Substitutions in a minibinder against gamma-glutamylcyclotransferase

The target is gamma-glutamylcyclotransferase from Burkholderiales.

Target sequence: MNTPLFESFAARTPPVTHVFVYGTLRRGDDNDITRLLPAPRLVGHAHVAGTLHHLGAYPGIVLDGPGRVLGEVYAITPALEATLDEIECLYPERTDEYFKRAIDIDVQLPGGSIERVRCICYEYNRAWVGEAPVIASGDWVRDRHPDR

Starting binder sequence: MLRIVFEDGALKFYDDDDNLYEVEFERDEDGKPLFTVTDPDGNEYRSRRAKAAQALVNELAAAQ

In silico complex, binder last:
């Protein structure tokens, strides 16, 4: 049996796509990712280095800031990724509000082990932050309604 | 909570009664992005930010 030259080892290890969600896509929020199709699979949760800003009805992360931002990691299909890109305004053309990033995240699995996963993250444009308040806890779902 | 579907070049939001709220991407005369929200009654709203347009959908649906 012959393996085609153009389909050698790259075809034998297909990429698995993951996303880190920290805002309105989180479970229980307005655009809860678990209600999108094709359905994602929850992998675990994580904190990433960054500053979480309150933008009114939605948040934005600026990566590599001094804070920690809580989120959830999901395994997703290419079709769901395309939908997320539309939700975050990257397709059909970038609006420069969010940027699609790939980041390596230490994910806490349900069994308590830690696994390093390369994830999509939709980072807010720091030039648009202005005077948007910082969510000090890094937890959008808990603190989207401050003092409650 | 609305169901979200990307279909026919638009984000479509359906409530529990299958009422449709729609966010469409457009460009104005200068080629700049423009997002149009259409509610189930056919009222249109515009925003320069896609996330703000989506937030408006959730606000309109909650006011039903």
């Amino acid at each position: 049996m012959n393996t085609p030259l153009f389909e050698s080892f790259a075809a034998r290890t297909p990429p698995v796509t993951h996303v880190f969600v920290y805002g309105t896509l989180r479970r229980g929020d307005d655009n809860d990712i678990t209600r999108l199709l094709p359905a994602p699979r929850l992998v675990g949760h994580a904190h990433v280095a960054g500053t979480l800003h309150h933008l009114g009805a939605y948040p934005g992360i600026v990566l590599d800031g001094p804070g920690r931002v809580l989120g959830e990691v999901y395994a997703i299909t290419p079709a769901l990724e395309a939908t997320l890109d539309e939700i975050e305004c990257l397709y059909p053309e970038r609006t420069d509000e969010y940027f699609k990033r790939a980041i390596d995240i230490d994910v806490q699995l349900p069994g308590g082990s830690i696994e390093r996963v390369r994830c999509i993250c939709y980072e807010y444009n720091r030039a648009w932050v202005g005077e948007a308040p910082v969510i000090a806890s890094g937890d959008w779902v808990r603190d989207r309604h401050p003092d409650r | 909570m609305l169901r979200i579907v990307f279909e026919d070049g638009a984000l479509k939001f359906y409530d529990d009664d299958d009422n449709l709220y729609e966010v469409e991407f457009e460009r104005d005369e200068d080629g700049k992005p423009l997002f149009t929200v259409t509610d189930p009654d056919g009222n249109e709203y515009r925003s320069r930010r896609a996330k703000a347009a989506q937030a408006l959908v959730n606000e309109l649906a909650a006011a039903q």

The structures and binding effects here are model predictions, so experiments might show something different.

Q: Binder N58, in the helix, rests against target D30. What does N58H do to the predicted strength of the complex?

A: It strengthens it greatly, and this design becomes the baseline for the next round. Histidine keeps the D30 contact and adds a hydrogen bond to target N31, probably because its ring reaches farther than asparagine's amide.

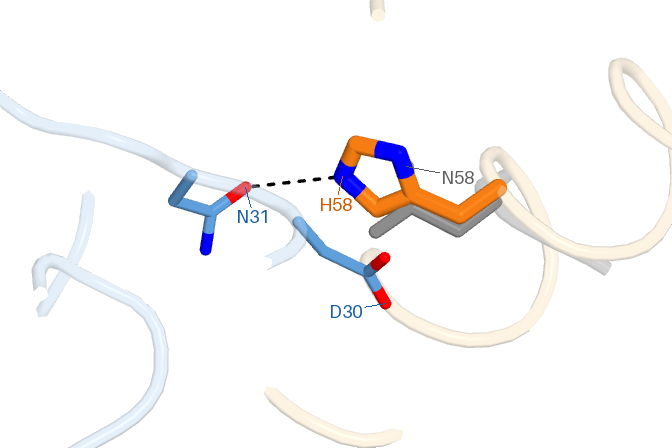
N58H beside target D30 and N31, with the old side chain gray, the new one orange and target residues blue. Here and below, any dashes link polar atoms that lie close in one sampled model; only those that persist from model to model count as bonds in the text.

Q: Binder M1, at the chain's start, touches target G28, D29 and R35, while F25 in strand 3 meets target R94. Is the variant with M1R and F25Q predicted to bind more tightly or more loosely?

A: Much more loosely, so the baseline stays. R1 only grazes target R35, Q25 meets target Y91, and binder R27 gains a salt bridge to target E93. The lost packing may outweigh these gains.

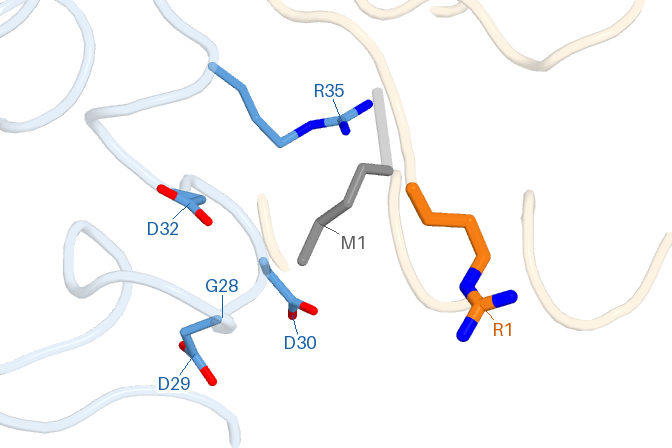
M1R beside target G28, D29, D30, D32 and R35.

Q: Binder F25 touches target R94. Binder loop residue R49 lies against target E97 and W128, forming a salt bridge with E97 and a hydrogen bond with Y124. Do F25D and R49Y make a better predicted binder?

A: No, a far worse one, and both are dropped. D25 has no stable partner, and Y49 keeps only target W128. Losing arginine's polar bonds plausibly contributes.

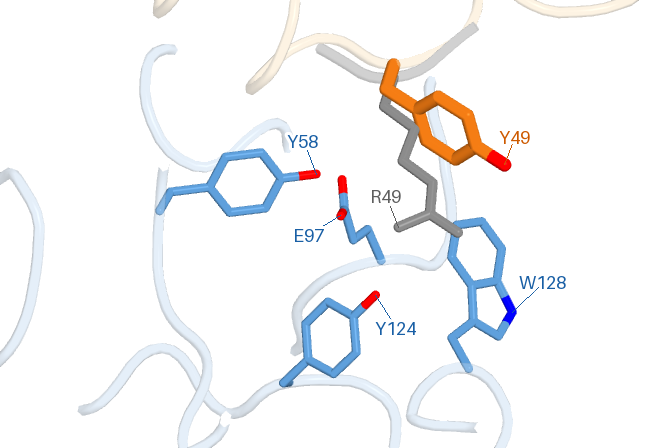
R49Y beside target Y58, E97, Y124 and W128.

Q: Binder M1 touches target G28, D29 and R35; L11 in strand 2, target E86 and I87; and F35 in strand 4, target C89 and T95. Helix residue A55 grazes target A57. Do M1F, L11N, F35I and A55Y improve predicted binding?

A: No, they make it much worse, and the baseline stands. The binder cannot be placed reliably, so contacts offer no explanation.

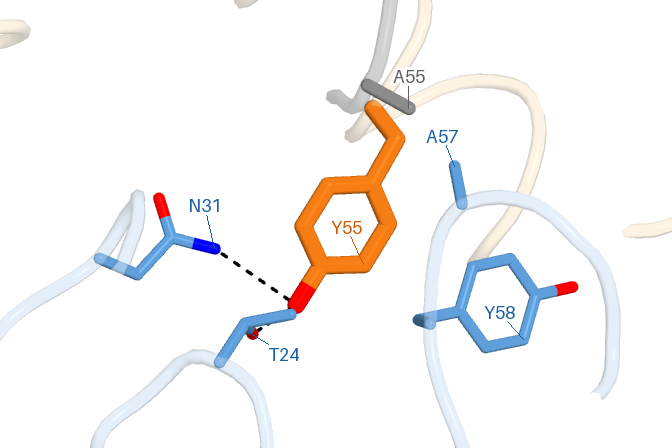
A55Y beside target T24, N31, A57 and Y58.

Q: Binder F13 in strand 2 grazes target N31, and A55 grazes target A57. Helix residues Q54 and H58 both hydrogen-bond to target N31; Q54 also touches target I87 and bonds to its backbone, while H58 touches target D30. With F13L, Q54H, A55V and H58Y, is the binder expected to become less sticky?

A: Yes, far less, and none is kept. No dependable bound arrangement emerges. Disrupting the helix's hydrogen bonds is one possible cause.

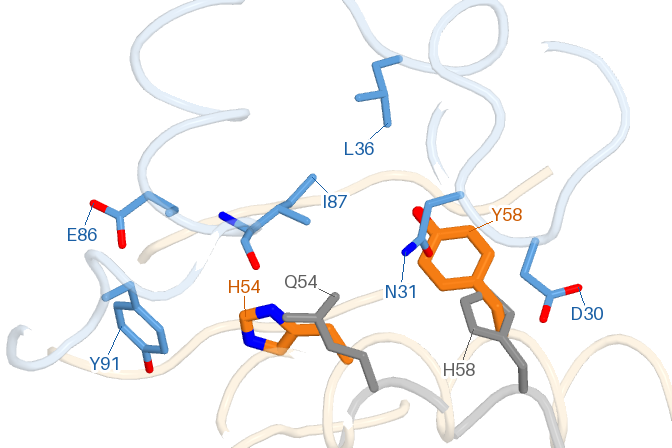
Q54H and H58Y beside target D30, N31, L36, E86, I87 and Y91.

Q: Binder M1 touches target G28, D29 and R35, and neighboring L2 grazes R35. Binder F6 in strand 1 meets target E86, and F25 meets target R94. Could M1R, L2P, F6A and F25Q give a tighter predicted hold?

A: Yes, and all four enter the baseline. R1 touches target D30 and bonds through its backbone to target R35, despite their like charges; P2 still grazes R35. A6 meets target T83 and E86. Q25 bonds to target E93's backbone, and binder R27 forms a salt bridge with E93, while binder F35 loses target C89. Since M1R and F25Q fared poorly as a pair, L2P, F6A or both evidently make the difference, perhaps by changing how the binder sits.

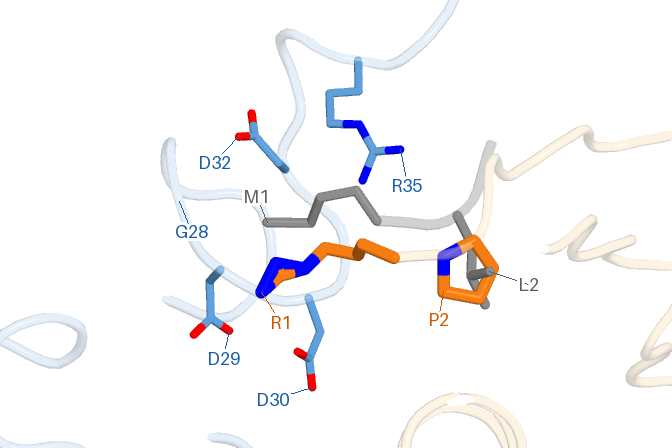
M1R and L2P beside target G28, D29, D30, D32 and R35.

Q: Binder R27 in strand 3 pairs with target E93, and R49 contacts target E97, Y124 and W128. Binder Q54 and H58 together engage target D30, N31 and I87. What do R27Y, R49F, Q54D and H58Y do to the complex's computed strength?

A: They weaken it sharply and are discarded. No trustworthy placement is found. Removing two positive charges and adding a negative one probably suits this acidic surface poorly.

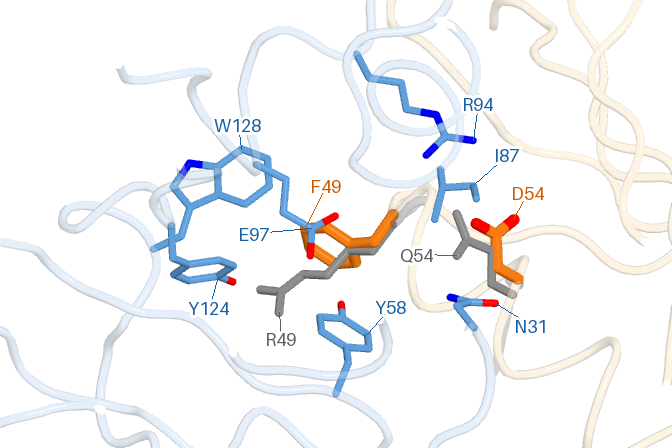
R49F and Q54D beside target N31, Y58, I87, R94, E97, Y124 and W128.

Q: Binder R3 in strand 1 grazes target R35, and A10 in strand 2 grazes target E86. A6 touches target T83 and E86, and R49 contacts target E97, Y124 and W128. With R3T, A6I, A10F and R49F, is modelled binding tighter or looser?

A: Far looser, leaving the baseline unchanged. Packing partners persist, and binder I4 gains target I87, but F49 cannot hydrogen-bond to target Y124. That loss and the missing charge are plausible causes, though neither is tested alone.

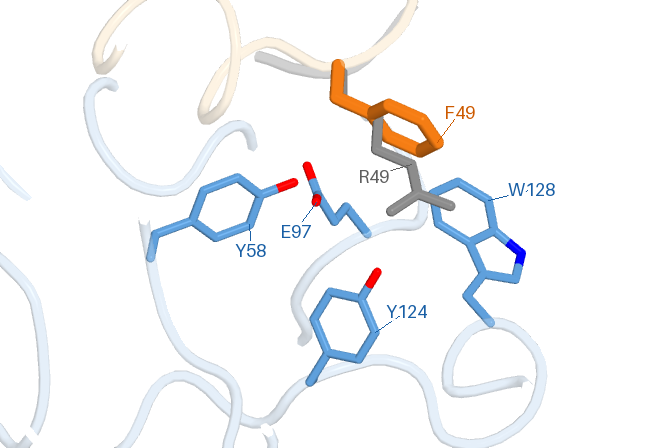
R49F beside target Y58, E97, Y124 and W128.

Q: Binder R1 contacts target D30 and R35, and P33 in strand 4 rests on target T95. Do R1M and P33I make a better predicted binder?

A: No, a worse one, so neither stays. M1 keeps both partners without the charge repulsion, and I33 touches target E93 as well as T95. These contacts do not explain the decline.

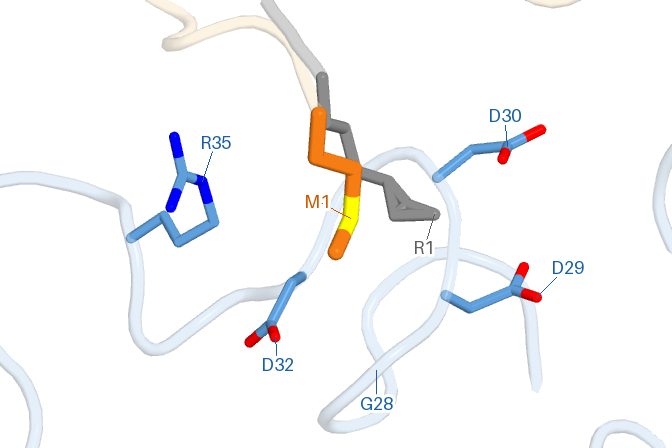
R1M beside target G28, D29, D30, D32 and R35.

Q: Binder R49 contacts target E97, Y124 and W128. In the helix, A50 touches target C89, A55 grazes target A57, and K51 bonds to target T24, lies against Y58 and Y98, and forms a salt bridge with E88. Do R49K, A50L, K51Q and A55T improve predicted binding?

A: No, they worsen it, and the baseline holds. K49 loses target Y124, L50 shifts to target T95, and T55 meets target A57. Q51 hydrogen-bonds to target I87, E88 and E97 but loses the T24 bond and the salt bridge. The new bonds may not repay those losses.

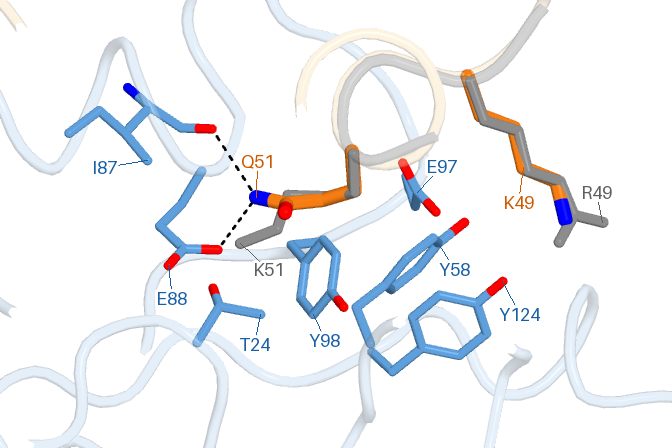
K51Q and R49K beside target T24, Y58, I87, E88, E97, Y98 and Y124.

Q: Binder L11 touches target E86 and I87, and H58 engages target D30 and N31. With L11Y and H58N, is the binder expected to become less sticky?

A: Yes, much less, and both are set aside. Y11 bonds to target N31 but leaves E86, while N58 lacks the N31 bond. Binder E7 gains a hydrogen bond, but binder R1 and Q25 lose theirs. Reversing the first round's gain probably contributes.

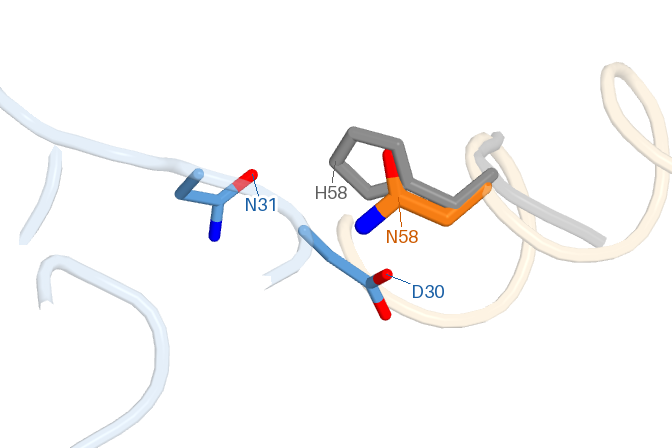
H58N beside target D30 and N31.

Q: Binder A10 and A55 lightly brush target E86 and A57, respectively. Could A10N and A55H give a tighter predicted hold?

A: No, a looser one, and the baseline remains. N10 still only brushes E86, while H55 meets A57 and bonds to target D30. Binder R49 trades packing against target E97 for a salt bridge. The contacts leave this result unexplained.

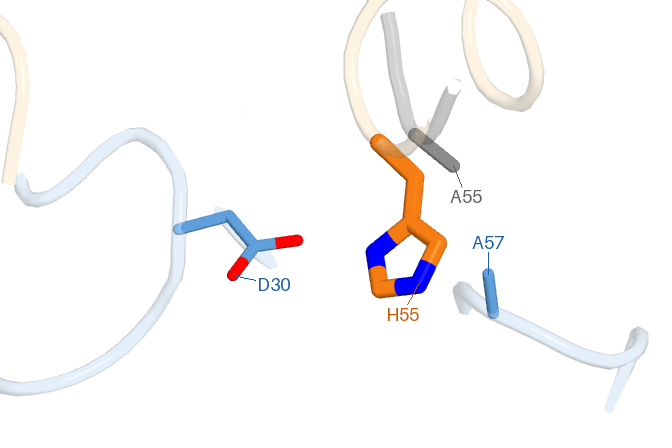
A55H beside target D30 and A57.

Q: Binder P33 rests on target T95. What does P33I alone do to the complex's predicted strength?

A: It weakens it, so proline stays. I33 adds target E93, and binder Q25 gains target P92, but proline's backbone constraint may matter more. This substitution could also account for round nine's decline.

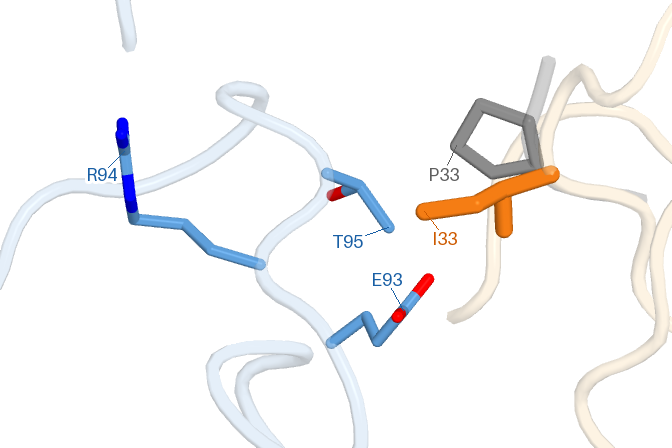
P33I beside target E93, R94 and T95.

Q: Binder P2 grazes target R35, A6 touches target T83 and E86, S47 in strand 5 has no lasting partner, and R49 contacts target E97, Y124 and W128. With P2L, A6F, S47Y and R49P, is computed binding tighter or looser?

A: Much looser, and none carries forward. L2 and Y47 make no stable contact, F6 loses target T83, and P49 only skims target Y58 and E97. Losing arginine and undoing part of round six may both hurt.

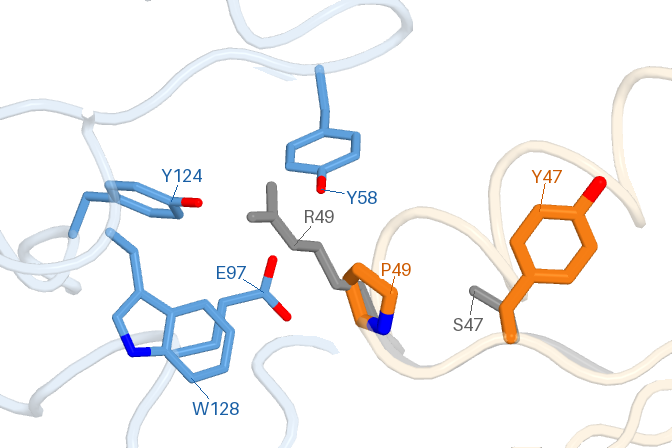
R49P and S47Y beside target Y58, E97, Y124 and W128.

Q: Binder I4 in strand 1 sits against target N31 and L36. Does I4Y make a better predicted binder?

A: No, a far worse one, so isoleucine stays. Y4 bonds to target N31 and touches I87 but leaves L36. Binder R1 loses its bond to target R35, A6 loses target T83, and L11 loses target I87. Despite some new contacts elsewhere, the bulky ring seems to unsettle the fit.

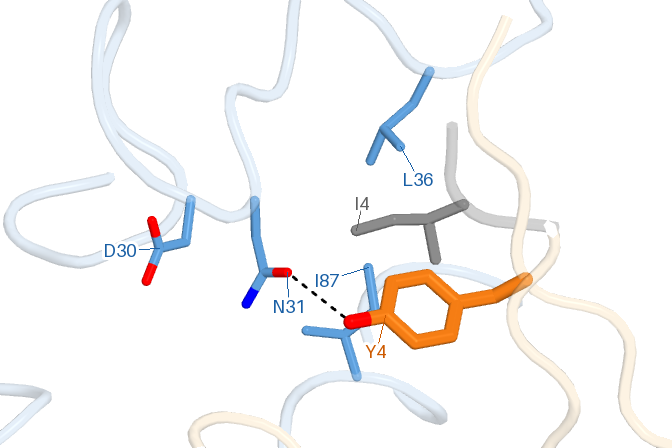
I4Y beside target D30, N31, L36 and I87.

Q: Binder L34 in strand 4 has no lasting target contact, and A50 touches target C89. Do L34I and A50G improve predicted binding?

A: Yes, and both join the baseline. I34 stays off the target, and G50 only skims target C89 and E97. Binder F35 regains C89, and R1 bonds to the backbones of target G28 and D29. Removing a methyl group or reshaping the strand may allow closer seating, but the two effects cannot be separated.

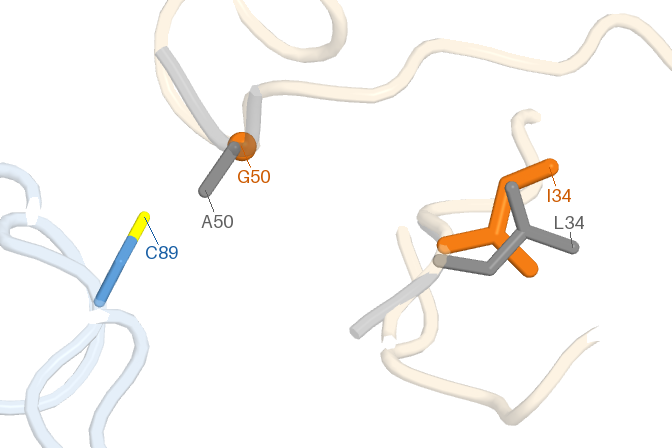
A50G and L34I with target C89.

This design is the best overall, predicted to bind far better than the start. It carries M1R, L2P, F6A, F25Q, L34I, A50G and N58H.

Final binder sequence: RPRIVAEDGALKFYDDDDNLYEVEQERDEDGKPIFTVTDPDGNEYRSRRGKAAQALVHELAAAQ

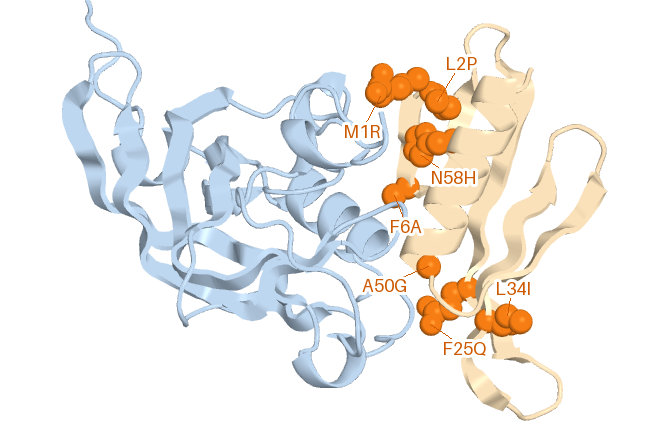
The final complex, with the target pale blue, the binder pale orange and side chains that differ from the start as orange spheres.

Against this target, the predictions favor positive side chains facing acidic ones: binder R27 at target E93, K51 at target E88, and R49 at target E97, where it also reaches Y124 and W128. They favor hydrogen bonds to target N31 from binder Q54 and H58, with histidine the only gain shown by a lone substitution. Binder R1 and Q25 add bonds to the backbone of target loops, while hydrophobic binder I4, L11 and F35 cover target L36, I87 and C89, respectively.

The favored combinations also have small residues at binder positions 6 and 50 and proline at 2 and 33. The predictions argue directly against I4Y and P33I. Every variant replacing binder L11, R49, K51, Q54 or H58 also fares worse, though always with other substitutions present. Avoid adding bulk merely to gain contacts, since new contacts often accompany weaker predicted binding here.